# Fitting a helical minibinder to Stage III sporulation protein D

How does a small protein hold on to a surface rich in lysine and arginine? Those side chains offer charged partners, but they are flexible and well hydrated, and here they were interspersed with aromatic rings that invite nonpolar contact. That was the problem posed by this site on Stage III sporulation protein D from Eubacteriales.

The target sequence: MERNIERILREARYVLENKCTVREGAKKFGVSKSTFHADITYKLKDVDKETYEKVQRLMDYHFSIRHLRGGEATKRKYKQSKTPV

The starting binder, 90 residues long, met it with two helices: SERLRRLWARLARVRKRHLRAGHRFAQTDNQAAPDDRAAQREVRRAERVHARISDEMDRVSDQLGEAIGLLELEEEEEEEEGGAAAAANQ

Predicted structure:
């Protein structure tokens, strides 16, 4: 129980400091995306509610712009395939 | 467009499923004693469900981004052609 709390707080601190996604955080901490997501989305709420709310606002932001990031990547790929090198 | 509307609706539904599956995984993991084999099997099952829904959400999000990017390219090309035509008339 105490080890889990310390891990969860380190994960949350890293997310806020680096504004990272779940994929990036999971890689940093050597855990599955599912474990990292559960840590910062569900377990963190019982550990530190204020930090949880900050992290969730960042996760909502990442989610809300993902389609824009994907749209830009698609346009870049298309323009790359049209331009002879 | 109809495709974008359908993809947005599907993304909303899969996001709800993803959140529910993540909650179930976290609860199951929190409640499972480390040496309880049956509980640990349930944890692994819940994790797999969460991961599969996460992969589906990624695919729908990628499809939505692709559709948006292609639509924007079409609009940009039409604007460039219109601008080029206007400049050529000068």
């Amino acid at each position: 129980m105490e080890r889990n709390i310390e891990r969860i707080l380190r994960e949350a601190r890293y997310v806020l400091e680096n504004k990272c996604t779940v994929r990036e955080g999971a890689k940093k901490f050597g855990v599955s995306k599912s474990t990292f997501h559960a840590d910062i989305t569900y377990k963190l709420k019982d550990v530190d509610k204020e930090t949880y709310e900050k992290v969730q606002r960042l996760m909502d932001y990442h989610f809300s712009i993902r389609h824009l990031r994907g749209g830009e990547a698609t346009k870049r790929k298309y323009k790359q395939s049209k331009t002879p090198v | 467009s109809e495709r974008l509307r359908r993809l947005w609706a599907r993304l909303a539904r899969v996001r709800k499923r993803h959140l529910r599956a993540g909650h179930r995984f976290a609860q199951t993991d929190n409640q499972a004693a480390p040496d309880d084999r049956a509980a640990q099997r349930e944890v692994r099952r819940a994790e797999r469900v969460h991961a599969r829904i996460s992969d589906e959400m990624d695919r729908v999000s990628d499809q939505l981004g692709e559709a948006i990017g292609l639509l924007e390219l079409e609009e940009e090309e039409e604007e460039e052609e219109g601008g080029a035509a206007a400049a050529a008339n000068q």

All the structures and binding changes described here came from calculation, not experiment. Each variant was made from the best design so far, the incumbent, and compared with it. Mutations always refer to the binder.

## Along the second helix

The first variant, A51R, left predicted binding unchanged. Alanine had grazed the target's S34, and the much longer arginine only brushed S32 and S34. The starting design remained the incumbent.

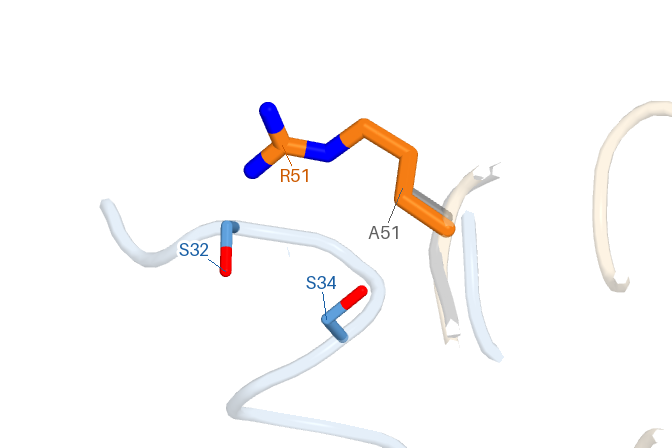
A51R beside target S32 and S34, with the old side chain in gray, the new one in orange and target residues in blue. Each close-up shows one of several predicted models, with close polar atoms joined by dashes; the description keeps to bonds found in a majority of the models.

Farther along the helix, L70I with E72Q also made no real difference to predicted binding. Isoleucine loosened the contact with target T74. Glutamine removed a repulsion from the target's own E72 but gave up a salt bridge to its K75, so gains and losses may have cancelled.

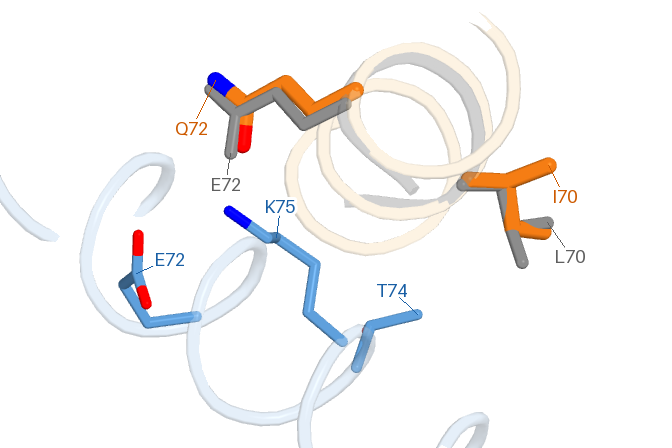
L70I and E72Q with target E72, T74 and K75.

The combination of L73K and E77Q was predicted to bind worse. Leucine had nestled among target K75, Y78 and K79, whereas lysine kept only Y78. Glutamine lost the salt bridge to target K82, and binder L70 slipped off T74. Making this stretch more positive plausibly suited its lysine neighbors poorly.

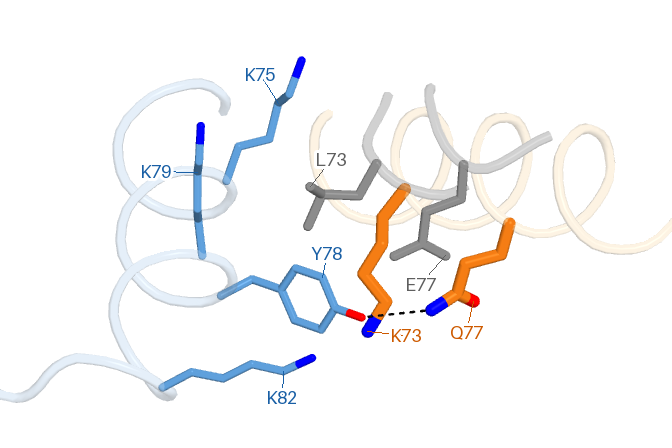
L73K and E77Q with target K75, Y78, K79 and K82.

With A51M and E66D, predicted binding stayed level. Methionine lay against target K33 and S34, and aspartate turned a glancing contact with T74 into a hydrogen bond. The added contacts brought no evident benefit, and neither mutation was kept.

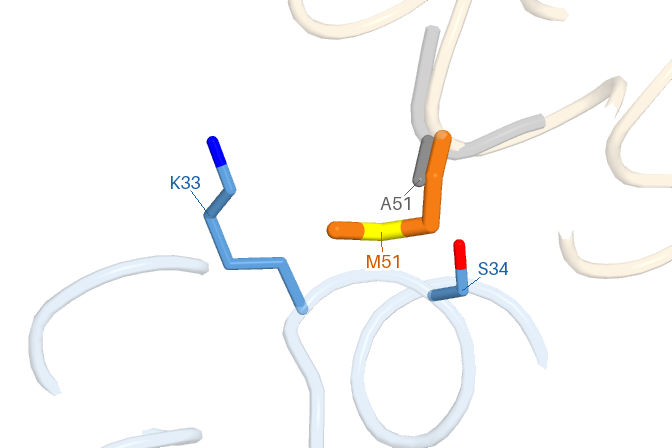
A51M with target K33 and S34.

## The first helix and its partners

G22S had no appreciable effect on predicted binding. Glycine had skimmed target Y42, while serine formed a hydrogen bond to target H37. Binder H50 lost its own bond to that histidine, so one partner may simply have replaced another.

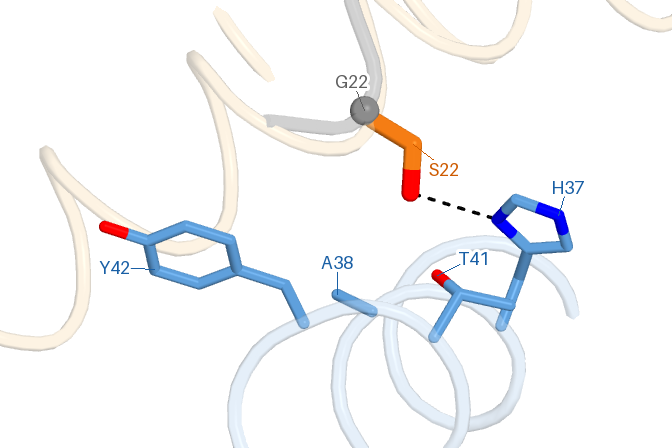
G22S among target H37, A38, T41 and Y42.

Next came H18Y, with E72M on the second helix, and predicted binding was improved. Tyrosine offered a larger ring to target H37. Methionine exchanged the K75 salt bridge for nonpolar contact and ended the repulsion from target E72. Elsewhere, binder H50 lost its hydrogen bond to H37, and M57 drew away from target F63. Removing the charge at 72 had not helped in the glutamine variant, so that alone was an incomplete explanation. Both mutations entered the incumbent, their contributions unresolved.

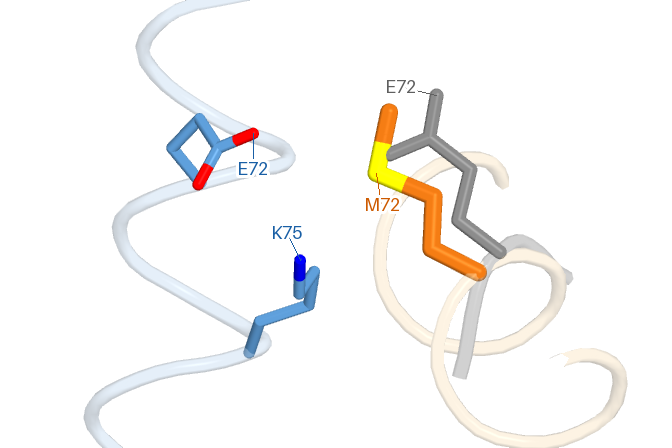
E72M with target E72 and K75.

L11V with R15M was disfavored by the calculation. Both new side chains still touched target F63, but the salt bridge from position 15 to target D60 disappeared. So did the links from binder D58 to target R23 and from binder S61 to R66. The shorter valine may also have covered the F63 ring less well.

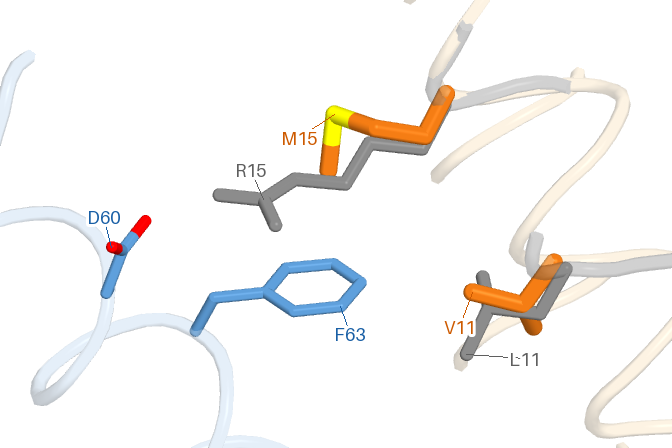
L11V and R15M with target D60 and F63.

Predicted binding was weaker for F25Q paired with E66S on the second helix. Phenylalanine had covered target S34 and A38; glutamine retained only S34. Serine, like the glutamate before it, hardly reached target T74. Several surrounding contacts shifted both ways, but the loss of a nonpolar cover over A38 was a plausible cost.

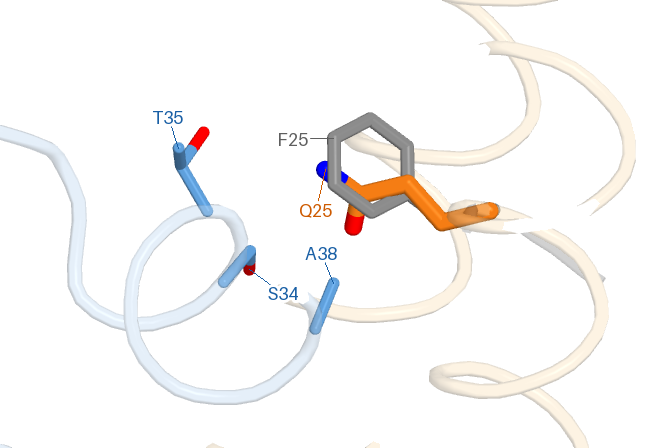
F25Q with target S34, T35 and A38.

The calculation was indifferent to H23Q. Glutamine rested against target Y42 as histidine had, suggesting that this contact did not require a ring, and binder H50 regained its bond to target H37. The incumbent stood.

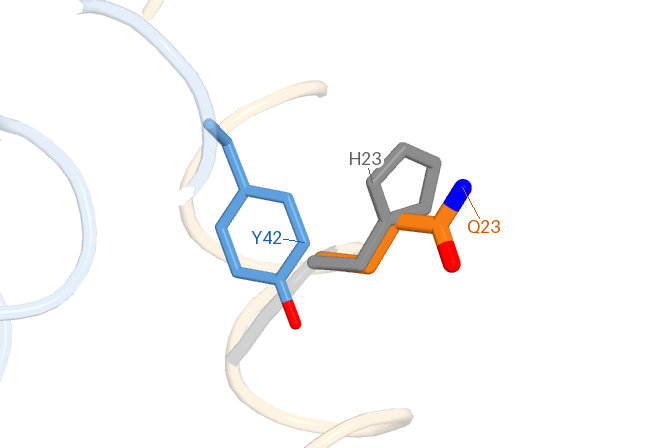
H23Q beside target Y42.

Two conservative mutations, L19I and D29E, were together predicted to diminish binding. Position 19 kept its backbone hydrogen bond to target Y42, and position 29 its salt bridge to K43. Binder H50 and D58 even gained polar partners, so the contacts did not explain this result.

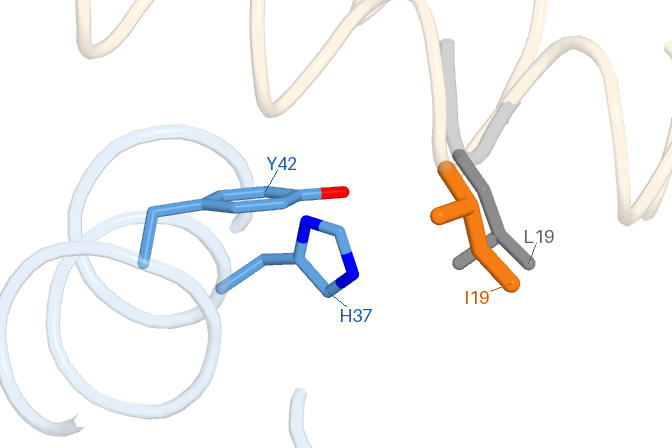
L19I with target H37 and Y42.

## Around the target's K33 and F63

R10E on the first helix and S54D on the second were predicted to boost binding. Position 10 had no lasting target contact before or after. At 54, aspartate formed a salt bridge to target K33 where serine had been unengaged. That bridge was the visible gain, although both mutations also made the binder more negative, which could suit a basic surface. The pair was carried forward.

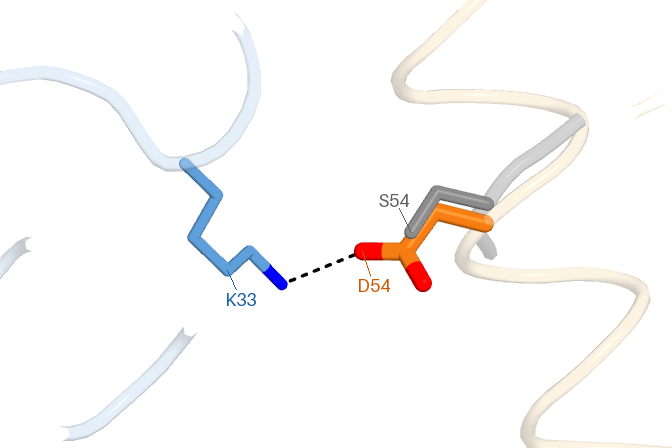
S54D with target K33.

The variant carrying F25Y and M57F was predicted to bind far worse. Tyrosine kept target S34 and A38 but lost T35. On the second helix, phenylalanine pressed against target F63 and R66, which methionine had only skirted, and binder E66 gained a hydrogen bond to target Y78. An awkwardly placed hydroxyl or a crowding ring might have been responsible, but the contacts hardly accounted for so large a drop.

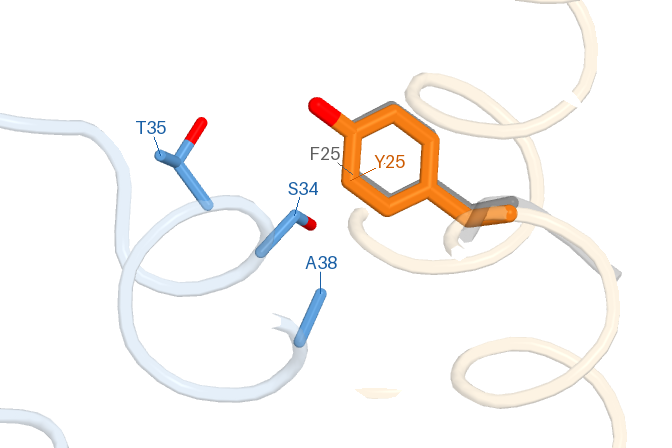
F25Y with target S34, T35 and A38.

R15H, on the first helix, left predicted binding where it was, and was not kept. Histidine maintained contact with target F63 while forfeiting the D60 salt bridge. That bridge therefore looked dispensable, and its loss was unlikely by itself to explain the earlier L11V and R15M result.

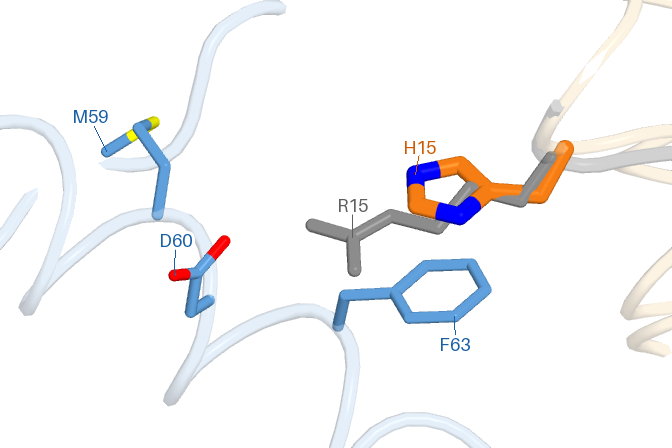
R15H with target M59, D60 and F63.

S61F, on the second helix, was favored by the calculation. Serine had hydrogen-bonded to target R66; phenylalanine lay against both R66 and F63. Binder M57 settled back onto F63, while L64 left target H67. An aromatic ring can pair with another ring and with the flat, charged end of arginine, which probably outweighed the lost hydrogen bond. This mutation joined the incumbent on its own merits.

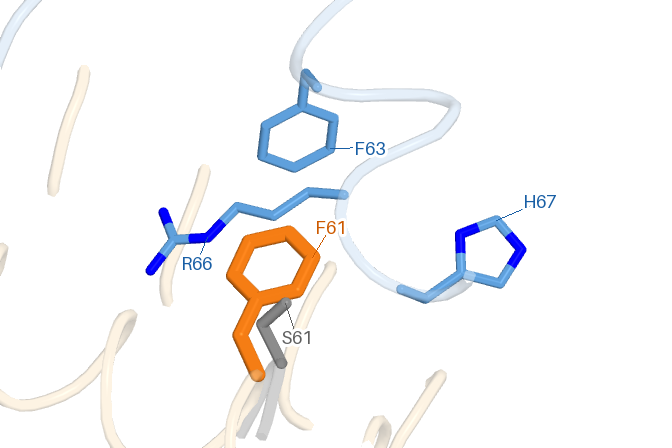
S61F with target F63, R66 and H67.

## Beside the target's Y42 and R66

For L19Y and E77D, one on each helix, predicted binding was unchanged. Tyrosine preserved the backbone bond to target Y42 and added contacts with H37 and T41, while the shorter aspartate lost target K82. Binder Y18 gained a hydrogen bond to H37, and M57 left F63. These effects may have offset one another, and the incumbent stayed.

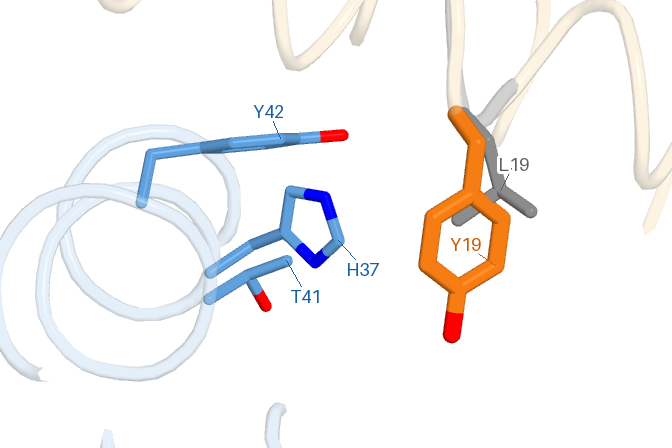
L19Y with target H37, T41 and Y42.

Predicted binding was reduced by D58W with M72Y, both on the second helix. Tryptophan touched target R23 and R66 but could not reproduce aspartate's salt bridges to them. Tyrosine gave up methionine's contacts with target G71 and E72, scarcely reaching K75, and binder M57 again left F63.

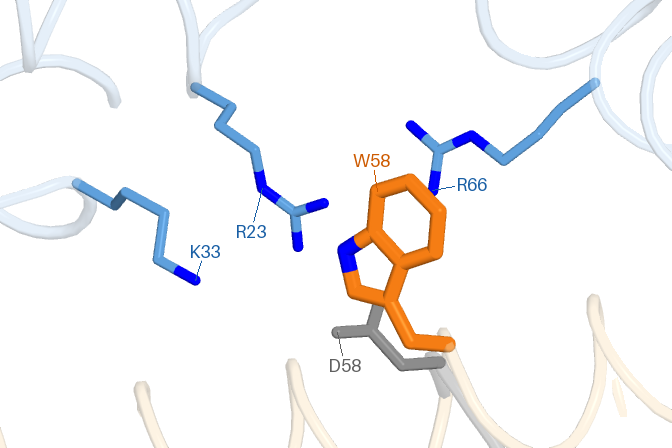
D58W with target R23, K33 and R66.

L19M neither raised nor lowered predicted binding, although binder M57 lost contact with target F63. The hydrogen bond to target Y42 survived, as one would expect of a bond made by the backbone. Leucine was retained.

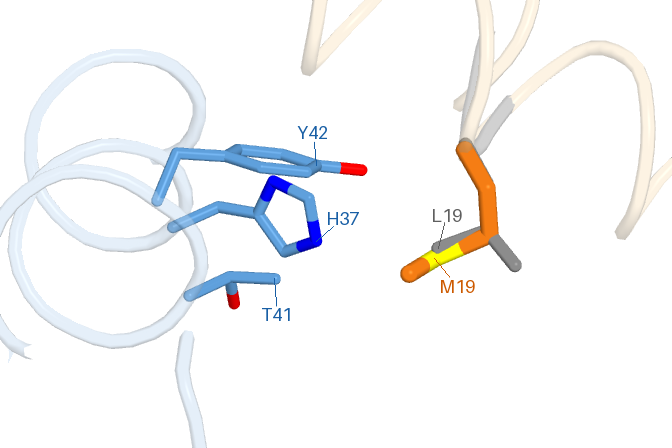
L19M with target H37, T41 and Y42.

D58G with M72S was predicted to bind about as well as the incumbent, and did not replace it. Glycine surrendered the salt bridges to target R23 and R66, serine traded G71 and E72 for a hydrogen bond to target K75, and binder L70 left target Y78. The new bond may have compensated, but the result suggested that the tryptophan and tyrosine variant had suffered from bulk more than from lost charge.

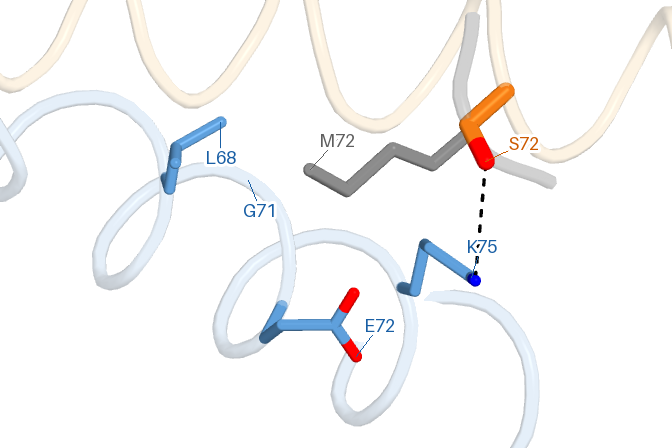
M72S with target L68, G71, E72 and K75.

## The whole interface

The best design carried R10E, H18Y, S54D, S61F and E72M. It was predicted to bind far better than the start, with a confidently modelled interface.

Its sequence: SERLRRLWAELARVRKRYLRAGHRFAQTDNQAAPDDRAAQREVRRAERVHARIDDEMDRVFDQLGEAIGLLMLEEEEEEEEGGAAAAANQ

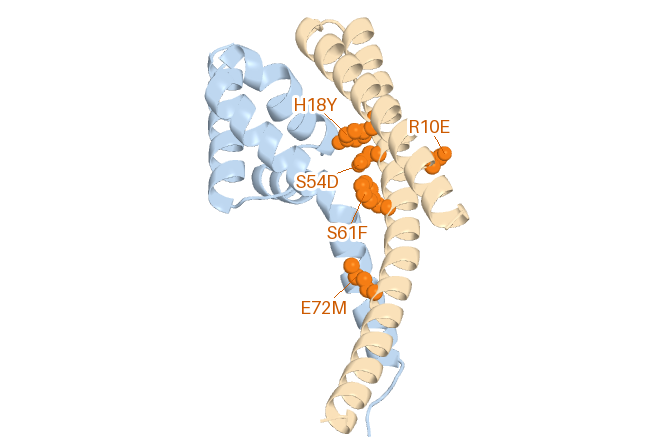
The final complex, with the target in pale blue, the binder in pale orange and side chains that differ from the start as orange spheres.

What did this target want? The predictions favored nonpolar cover for its aromatic residues. Binder F61, the only improvement isolated by a single mutation, lay against target F63 and R66, with L11 and M57 also around F63. Binder Y18 met target H37, and W8 and I68 met H67, though those last two were never varied. Phenylalanine at 25, over target S34, T35 and A38, and leucine at 73, among K75, Y78 and K79, looked worth preserving, on evidence from paired mutations.

Around these contacts, the predictions favored acidic partners for the target's lysines, notably D54 opposite K33, with D29, E76 and E77 supplying other salt bridges. The bridges from 15 and 58 appeared negotiable, and positions 19, 23 and 51 tolerated several side chains. Methionine and serine both suited position 72.

The calculations argued against making the region around 73 and 77 more positive, against large rings at 58 and 72 together, and most strongly against combining tyrosine at 25 with phenylalanine at 57. A ring was predicted to pay at 61, but added bulk and added contacts were no general recipe.